Scientist: A glutamate stands out at this site, a charge beside a helical patch of leucines. The target is an anti-sigma factor antagonist from Gammaproteobacteria: MGVTARSDAEKSQVIISVDGRFDFSQHKAFREAYKDASGKSTKFVVDLSDASYLDSSALGMLLLLREFVGADPKRVRITGANEDVARVLKIANFDKLFTVG

The starting binder is an antibody Fv: VH: EVQLVESGGGLVQPGGSLRLSCAASGFIDDDDIFHWVRQAPGKGLEWVARIIDFYGIIRYADSVKGRFTISADTSKNTAYLQMNSLRAEDTAVYYCAKGSIEYLFSPFPVWGQGTLVTVSS VL: DIQMTQSPSSLSASVGDRVTITCRASQDVKLLLKNMLAWYQQKPGKAPKLLIYWTSNLESGVPSRFSGSGSGTDFTLTISSLQPEDFATYYCQQLAVFPLTFGQGTKVEIK

This is the structural model for those sequences.
Amino acid sequence: MGVTARSDAEKSQVIISVDGRFDFSQHKAFREAYKDASGKSTKFVVDLSDASYLDSSALGMLLLLREFVGADPKRVRITGANEDVARVLKIANFDKLFTVG
Amino acid sequence: EVQLVESGGGLVQPGGSLRLSCAASGFIDDDDIFHWVRQAPGKGLEWVARIIDFYGIIRYADSVKGRFTISADTSKNTAYLQMNSLRAEDTAVYYCAKGSIEYLFSPFPVWGQGTLVTVSS
Amino acid sequence: DIQMTQSPSSLSASVGDRVTITCRASQDVKLLLKNMLAWYQQKPGKAPKLLIYWTSNLESGVPSRFSGSGSGTDFTLTISSLQPEDFATYYCQQLAVFPLTFGQGTKVEIK
């Protein structure tokens, strides 16, 4: 189904959910999911619980989100990764760049 | 297929301003990444700035922060470098280079031929 | 900033020689499971030309006598059989950490 976003105002966060393949074909949808985010204190959750696959382009899109938030790279949490996706994130050292888990 | 042409270089006094343009010929996408790279006479290459306009993401080298501004106008297929408070050490050939967001952190396969900026009294 | 140090600063070689240029990074340049290291050739009065990306991938249209290798902080560009058109200055560049720094260059002169 692609990429969807929802706001959780109580926690001041935006939740971006990826369904299916997370690859370059999703890059505009992923960018649109956070383009309207306001407030420098907003936190982001990238929910990969329904993601079946991601590649190096997807990792790059996550790095662009991190660059967008700017001041605190730990404002982005990545959750819900299955075993295969979690292995890719670990090998890419994303636990050093994001909150993973 | 895409070619880049820089313009706007010239002679300018210290403290002056100059605006460089990097016009792309052929089709470009709003997902393109533009860089400026400079080379002082007889010296090596120095990365200056990068813009990913679609994402609103910009980076500068420390040597130019606060003085230079990179921008892009995708409707004109053109990137710009506004250079203010110019100093003698800014004298260089300025190259525009292009990458693609699909290959983030990939090197620069497309370069313009450069435009010379000379900052001298 | 990551410092990129090339060796040698210059060299002279004959047509047909095997030429090796090294590039050392002051820290690891690995990102996205790739060593973000590129090599460029620049001839006098011309823009740089991309030769090698991600350490060892040959850019389209670049002669197969060029190859790249390395990992971690140590990288090598090799020209297996030097041709007259290969006299130029060669630059490495890291693209893992801003600013995207270049090495100081290696000038290759044909004897």

Colleague: Every structure and binding effect we discuss is computed, not measured. Numbering is sequential along each chain, and binder residues are labelled heavy-chain or light-chain. Each mutant is made from, and compared with, the incumbent, the best design so far.

Scientist: What does light-chain L33G do?

Colleague: It is predicted to be harmless, but brings no gain, so the incumbent stays. Glycine all but loses the leucine's contact with target Ile91 and Ala92, although new heavy-chain contacts may compensate.

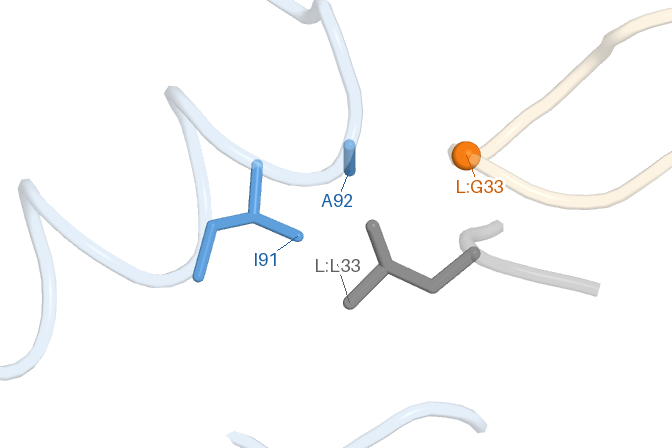
Light-chain L33G beside target Ile91 and Ala92, with the old side chain gray, the new one orange and target residues blue. Throughout, dashed lines are the polar contacts of just the one model drawn; the description keeps to bonds found in a majority of the models.

Scientist: And heavy-chain Y55N?

Colleague: It underperforms in silico. Tyrosine hydrogen-bonds to the backbone of target His27 and lies against Arg31, Tyr34 and Leu64. Asparagine only grazes target Tyr34, and is probably too small or polar for this spot.

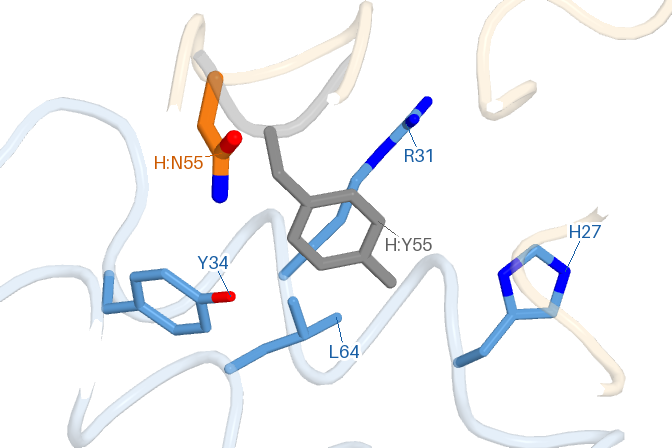
Heavy-chain Y55N with target His27, Arg31, Tyr34 and Leu64.

Scientist: What about reversing a charge with heavy-chain E102K?

Colleague: That comes out ahead in the prediction and becomes the incumbent. Both side chains rest on target Phe24, but other heavy-chain residues gain contacts with target Phe24, His27 and Lys28. Lysine forms no salt bridge, so the benefit may be indirect.

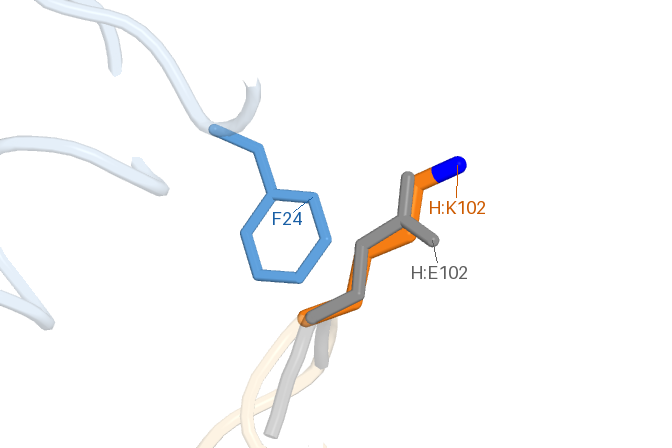
Heavy-chain E102K beside target Phe24.

Scientist: Heavy-chain F54W together with light-chain N35Q?

Colleague: The predicted effect is neutral, and neither is kept. Tryptophan covers target Lys28 and Arg31 as phenylalanine does, while the light-chain position makes no lasting contact either way.

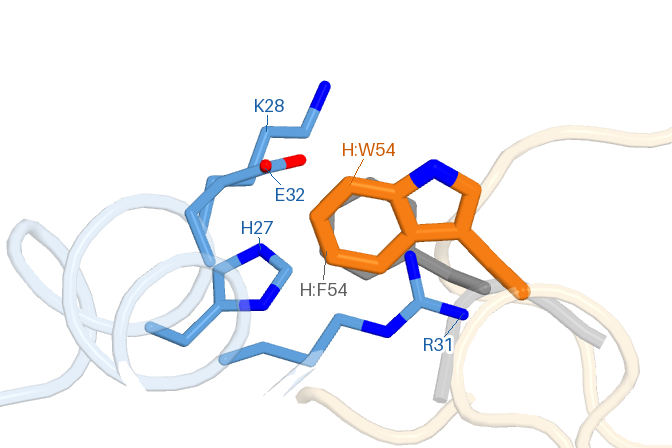
Heavy-chain F54W with target His27, Lys28, Arg31 and Glu32.

Scientist: How does light-chain L33Y fare?

Colleague: It comes out level in the prediction and is not adopted. Tyrosine keeps target Ile91 and trades Ala92 for Leu59. With glycine also tolerated, this position seems undemanding about size.

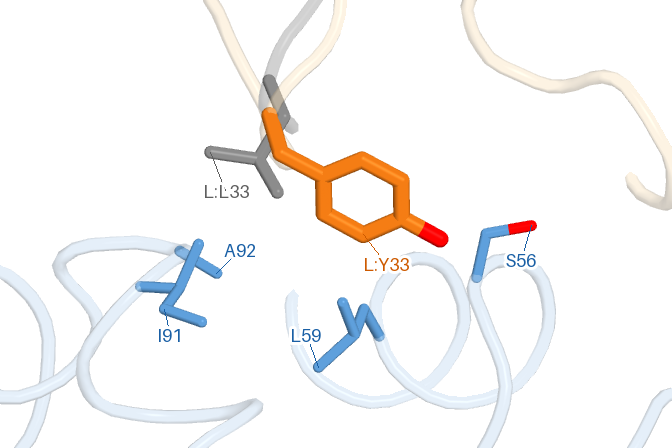
Light-chain L33Y with target Leu59, Ile91 and Ala92.

Scientist: And next door, light-chain L32F?

Colleague: This mutant is predicted to bind worse. The ring keeps the leucine's contacts with target Leu59, Leu63 and Phe94 and adds Ala92, which light-chain Leu33 loses. The extra bulk may crowd the loop.

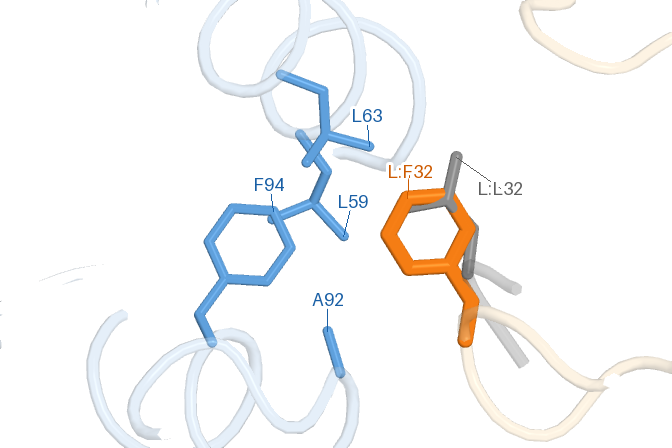
Light-chain L32F with target Leu59, Leu63, Ala92 and Phe94.

Scientist: What happens with heavy-chain I57K?

Colleague: The predicted effect is strongly negative. Isoleucine sits against target Leu64 and Glu67, whereas the lysine mutant cannot be placed reliably on the target. Burying a charge beside that leucine may be costly, even with a glutamate nearby.

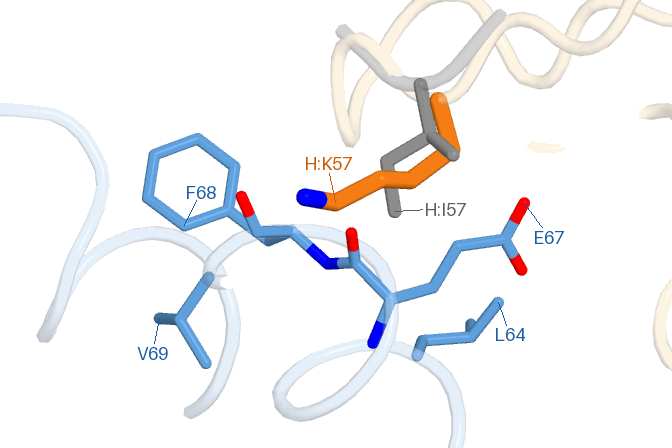
Heavy-chain I57K laid onto the earlier design's pose, with target Leu64, Glu67 and Phe68.

Scientist: Heavy-chain I52Y with heavy-chain F105L?

Colleague: The pair comes out far behind in the prediction. Tyrosine presses on target Leu64, which isoleucine only brushes, but the new leucine loses phenylalanine's contact with target Leu63. Heavy-chain Ile101 also leaves target His27. Either replacement could be responsible.

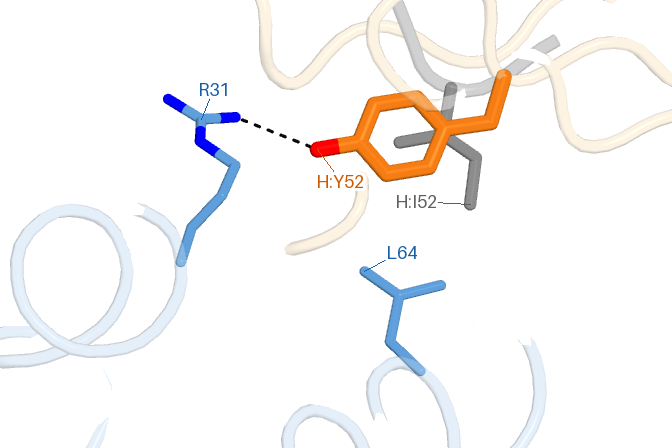
Heavy-chain I52Y with target Arg31 and Leu64.

Scientist: What about heavy-chain R59Q?

Colleague: It is predicted to be harmful. Arginine lies along target Glu67 and forms a salt bridge with it. The shorter, uncharged glutamine hardly reaches that glutamate, which likely explains the loss.

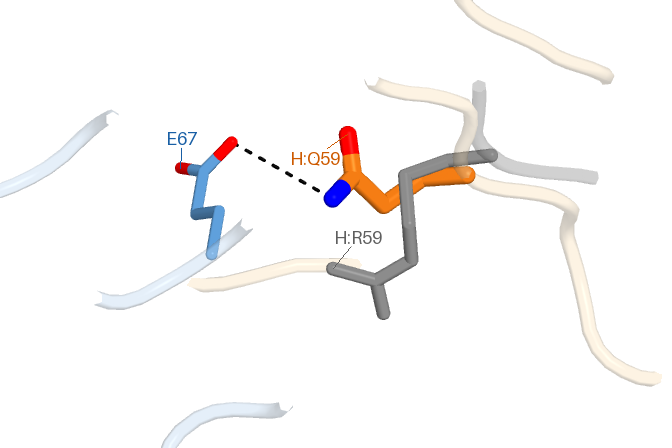
Heavy-chain R59Q beside target Glu67.

Scientist: And heavy-chain I52L combined with heavy-chain Y55F?

Colleague: Together they underperform in silico. Leucine gains contact with target Leu64, but phenylalanine, lacking the hydroxyl, loses the hydrogen bonds to target His27. The salt bridge from heavy-chain Asp30 to target Lys28 goes too. The two replacements' effects cannot be separated.

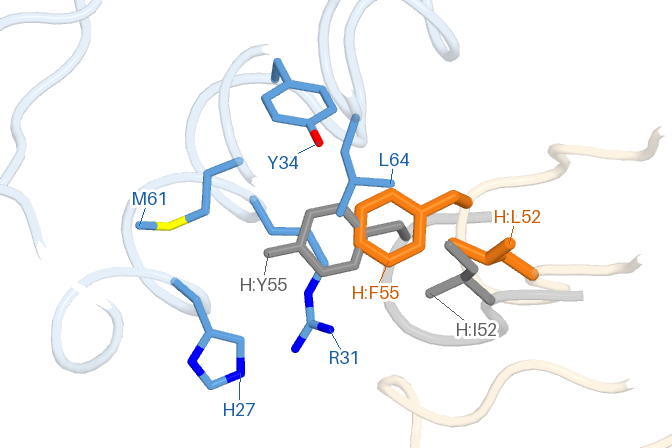
Heavy-chain I52L and Y55F with target His27, Arg31, Tyr34 and Leu64.

Scientist: What does heavy-chain R50D do?

Colleague: Its predicted effect is negative. The arginine's salt bridge to target Glu67 disappears, and heavy-chain Arg59 loses its hold on the same residue. Aspartate plausibly repels the glutamate and unsettles the whole charged cluster.

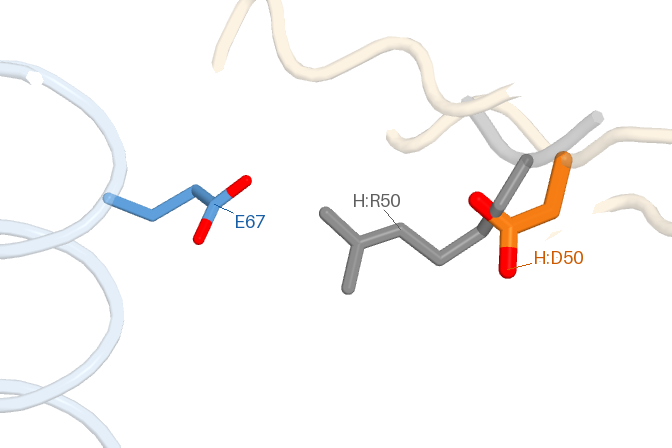
Heavy-chain R50D beside target Glu67.

Scientist: How about heavy-chain I57L?

Colleague: It outperforms the incumbent in silico and is carried forward. Leucine retains target Leu64 and Glu67 and also reaches Phe68. Moving the branch one carbon outward seems to fit this largely nonpolar surface better.

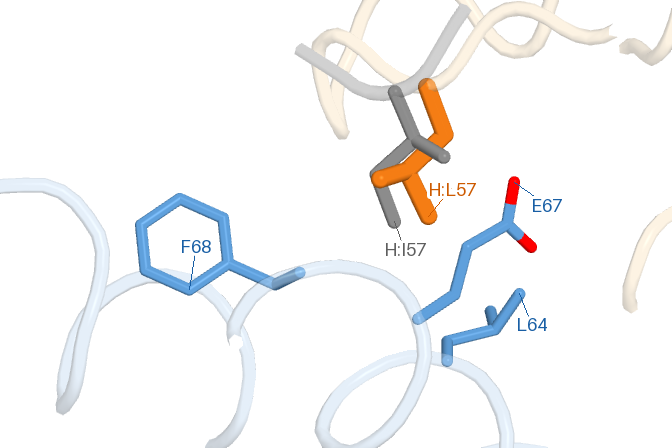
Heavy-chain I57L with target Leu64, Glu67 and Phe68.

Scientist: Heavy-chain F54Y?

Colleague: It is predicted to bind about equally well, so phenylalanine stays. Tyrosine still covers target Lys28 and Arg31 and adds a hydrogen bond to Glu32, while a backbone hydrogen bond to target Arg31 drops out. These may cancel.

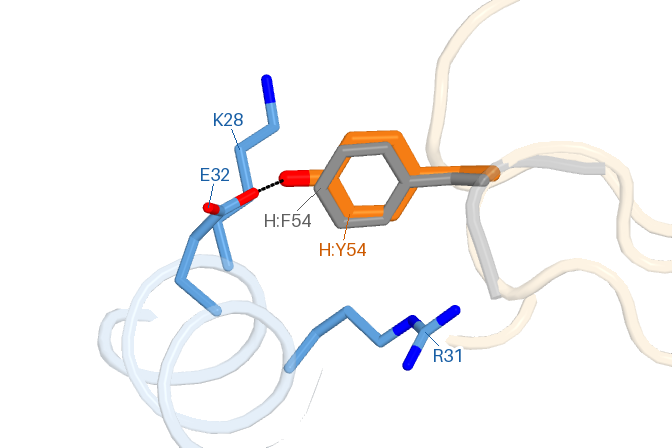
Heavy-chain F54Y with target Lys28, Arg31 and Glu32.

Scientist: And light-chain K34L?

Colleague: That comes out behind in the prediction. Neither side chain touches the target consistently, so the contacts offer no explanation.

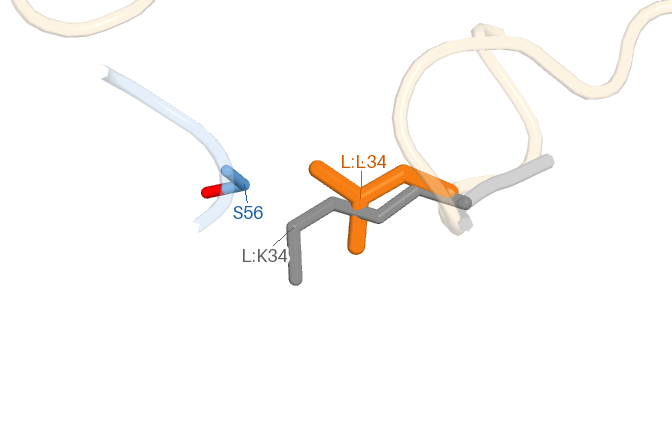
Light-chain K34L with target Ser56.

Scientist: What happens with heavy-chain L57M?

Colleague: The mutant is predicted to bind worse. Methionine keeps leucine's partners and adds target Tyr34, but heavy-chain Phe54 loses a backbone hydrogen bond to target Arg31, and light-chain Leu32 leaves target Gly60. A longer, more flexible side chain may fit less snugly.

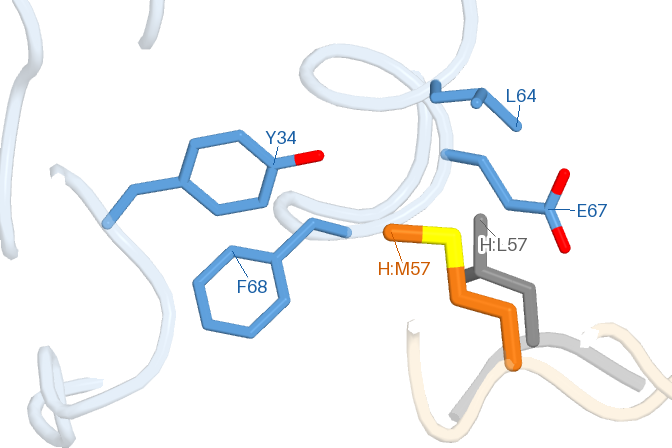
Heavy-chain L57M with target Tyr34, Leu64, Glu67 and Phe68.

Scientist: How does heavy-chain Y55L fare?

Colleague: It roughly ties in silico, and tyrosine stays. Leucine gives up the hydrogen bonds and settles against target Tyr34. Some nearby packing is lost, but heavy-chain Asp29, Asp30 and Asp31 gain polar contacts with target Lys28, Arg31 and His27, respectively, perhaps making up the difference.

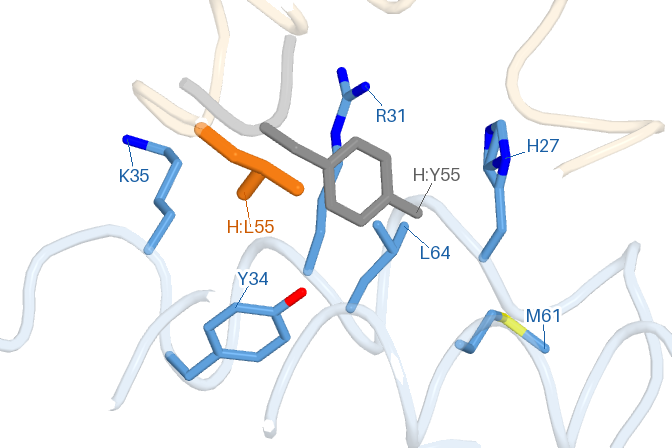
Heavy-chain Y55L with target His27, Arg31, Tyr34 and Leu64.

Scientist: Heavy-chain R59H plus heavy-chain K102Y?

Colleague: The combination is predicted to be harmful. Histidine scarcely meets target Glu67, where arginine rests, while tyrosine keeps lysine's contact with target Phe24. This echoes heavy-chain R59Q, but other contacts shift too, and neither replacement can be blamed alone.

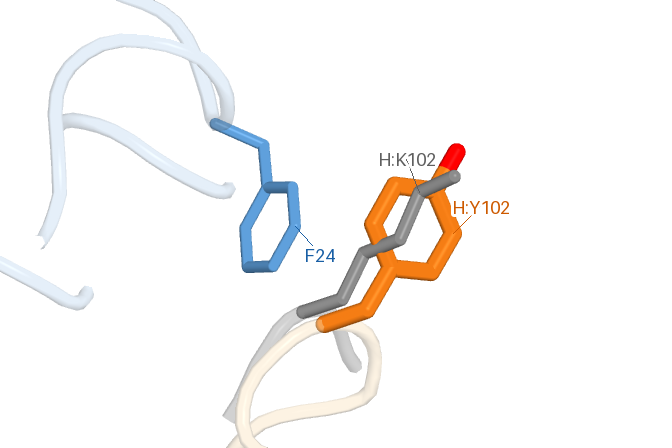
Heavy-chain K102Y beside target Phe24.

Scientist: And light-chain K30F with light-chain L32A?

Colleague: This mutant is predicted to bind better and becomes the incumbent. Phenylalanine skims target Ile91 and Asn93, where lysine has no stable contact. Alanine keeps target Leu59 but gives up Gly60, Leu63 and Phe94. The contacts do not readily explain the gain, and the credit belongs to the pair.

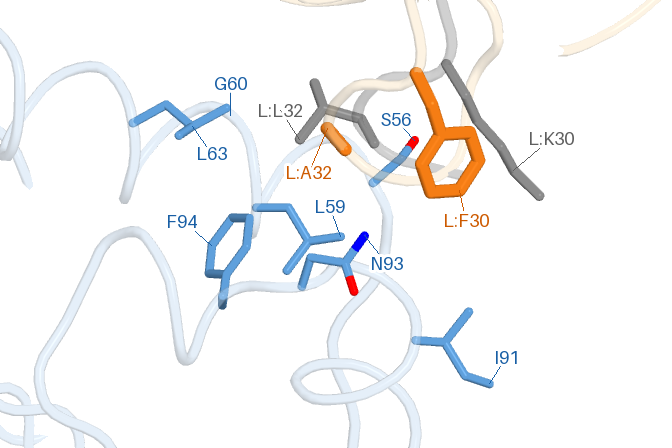
Light-chain K30F and L32A with target Leu59, Gly60, Leu63, Ile91, Asn93 and Phe94.

Scientist: Which design is best overall?

Colleague: The one carrying heavy-chain E102K and I57L with light-chain K30F and L32A. It comes out far ahead of the start in the prediction, with a confidently modelled interface: VH: EVQLVESGGGLVQPGGSLRLSCAASGFIDDDDIFHWVRQAPGKGLEWVARIIDFYGLIRYADSVKGRFTISADTSKNTAYLQMNSLRAEDTAVYYCAKGSIKYLFSPFPVWGQGTLVTVSS VL: DIQMTQSPSSLSASVGDRVTITCRASQDVFLALKNMLAWYQQKPGKAPKLLIYWTSNLESGVPSRFSGSGSGTDFTLTISSLQPEDFATYYCQQLAVFPLTFGQGTKVEIK

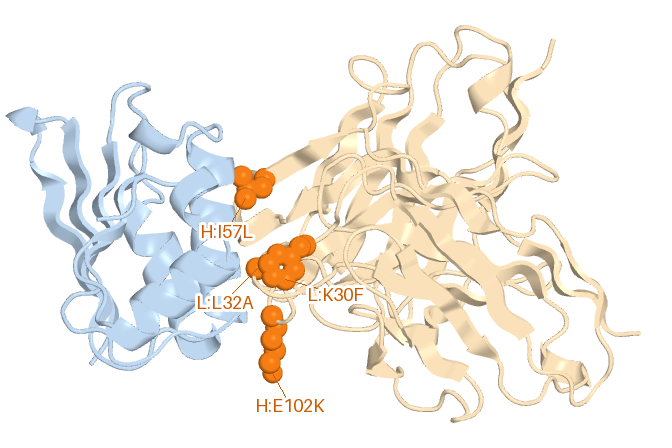
The final complex, target pale blue and binder pale orange, with side chains that differ from the start as orange spheres.

Scientist: So what does this target want from a binder?

Colleague: The predictions favor arginines at heavy-chain 50 and 59, facing target Glu67, and leucine at heavy-chain 57, against target Leu64 and Phe68. Heavy-chain 55 suits a sizeable, mostly nonpolar residue such as tyrosine or leucine. Heavy-chain 54 accepts different aromatic rings over target Lys28 and Arg31, and heavy-chain 102 prefers lysine to glutamate beside target Phe24. Light-chain 33 is permissive, while light-chain Phe30 and Ala32 are favored together.

They disfavor shortening those arginines to neutral or acidic residues, lysine or methionine at heavy-chain 57, asparagine at heavy-chain 55, and heavy-chain I52Y with F105L. The same goes for phenylalanine at light-chain 32 and leucine at light-chain 34. Touching more of the target does not by itself improve predicted binding.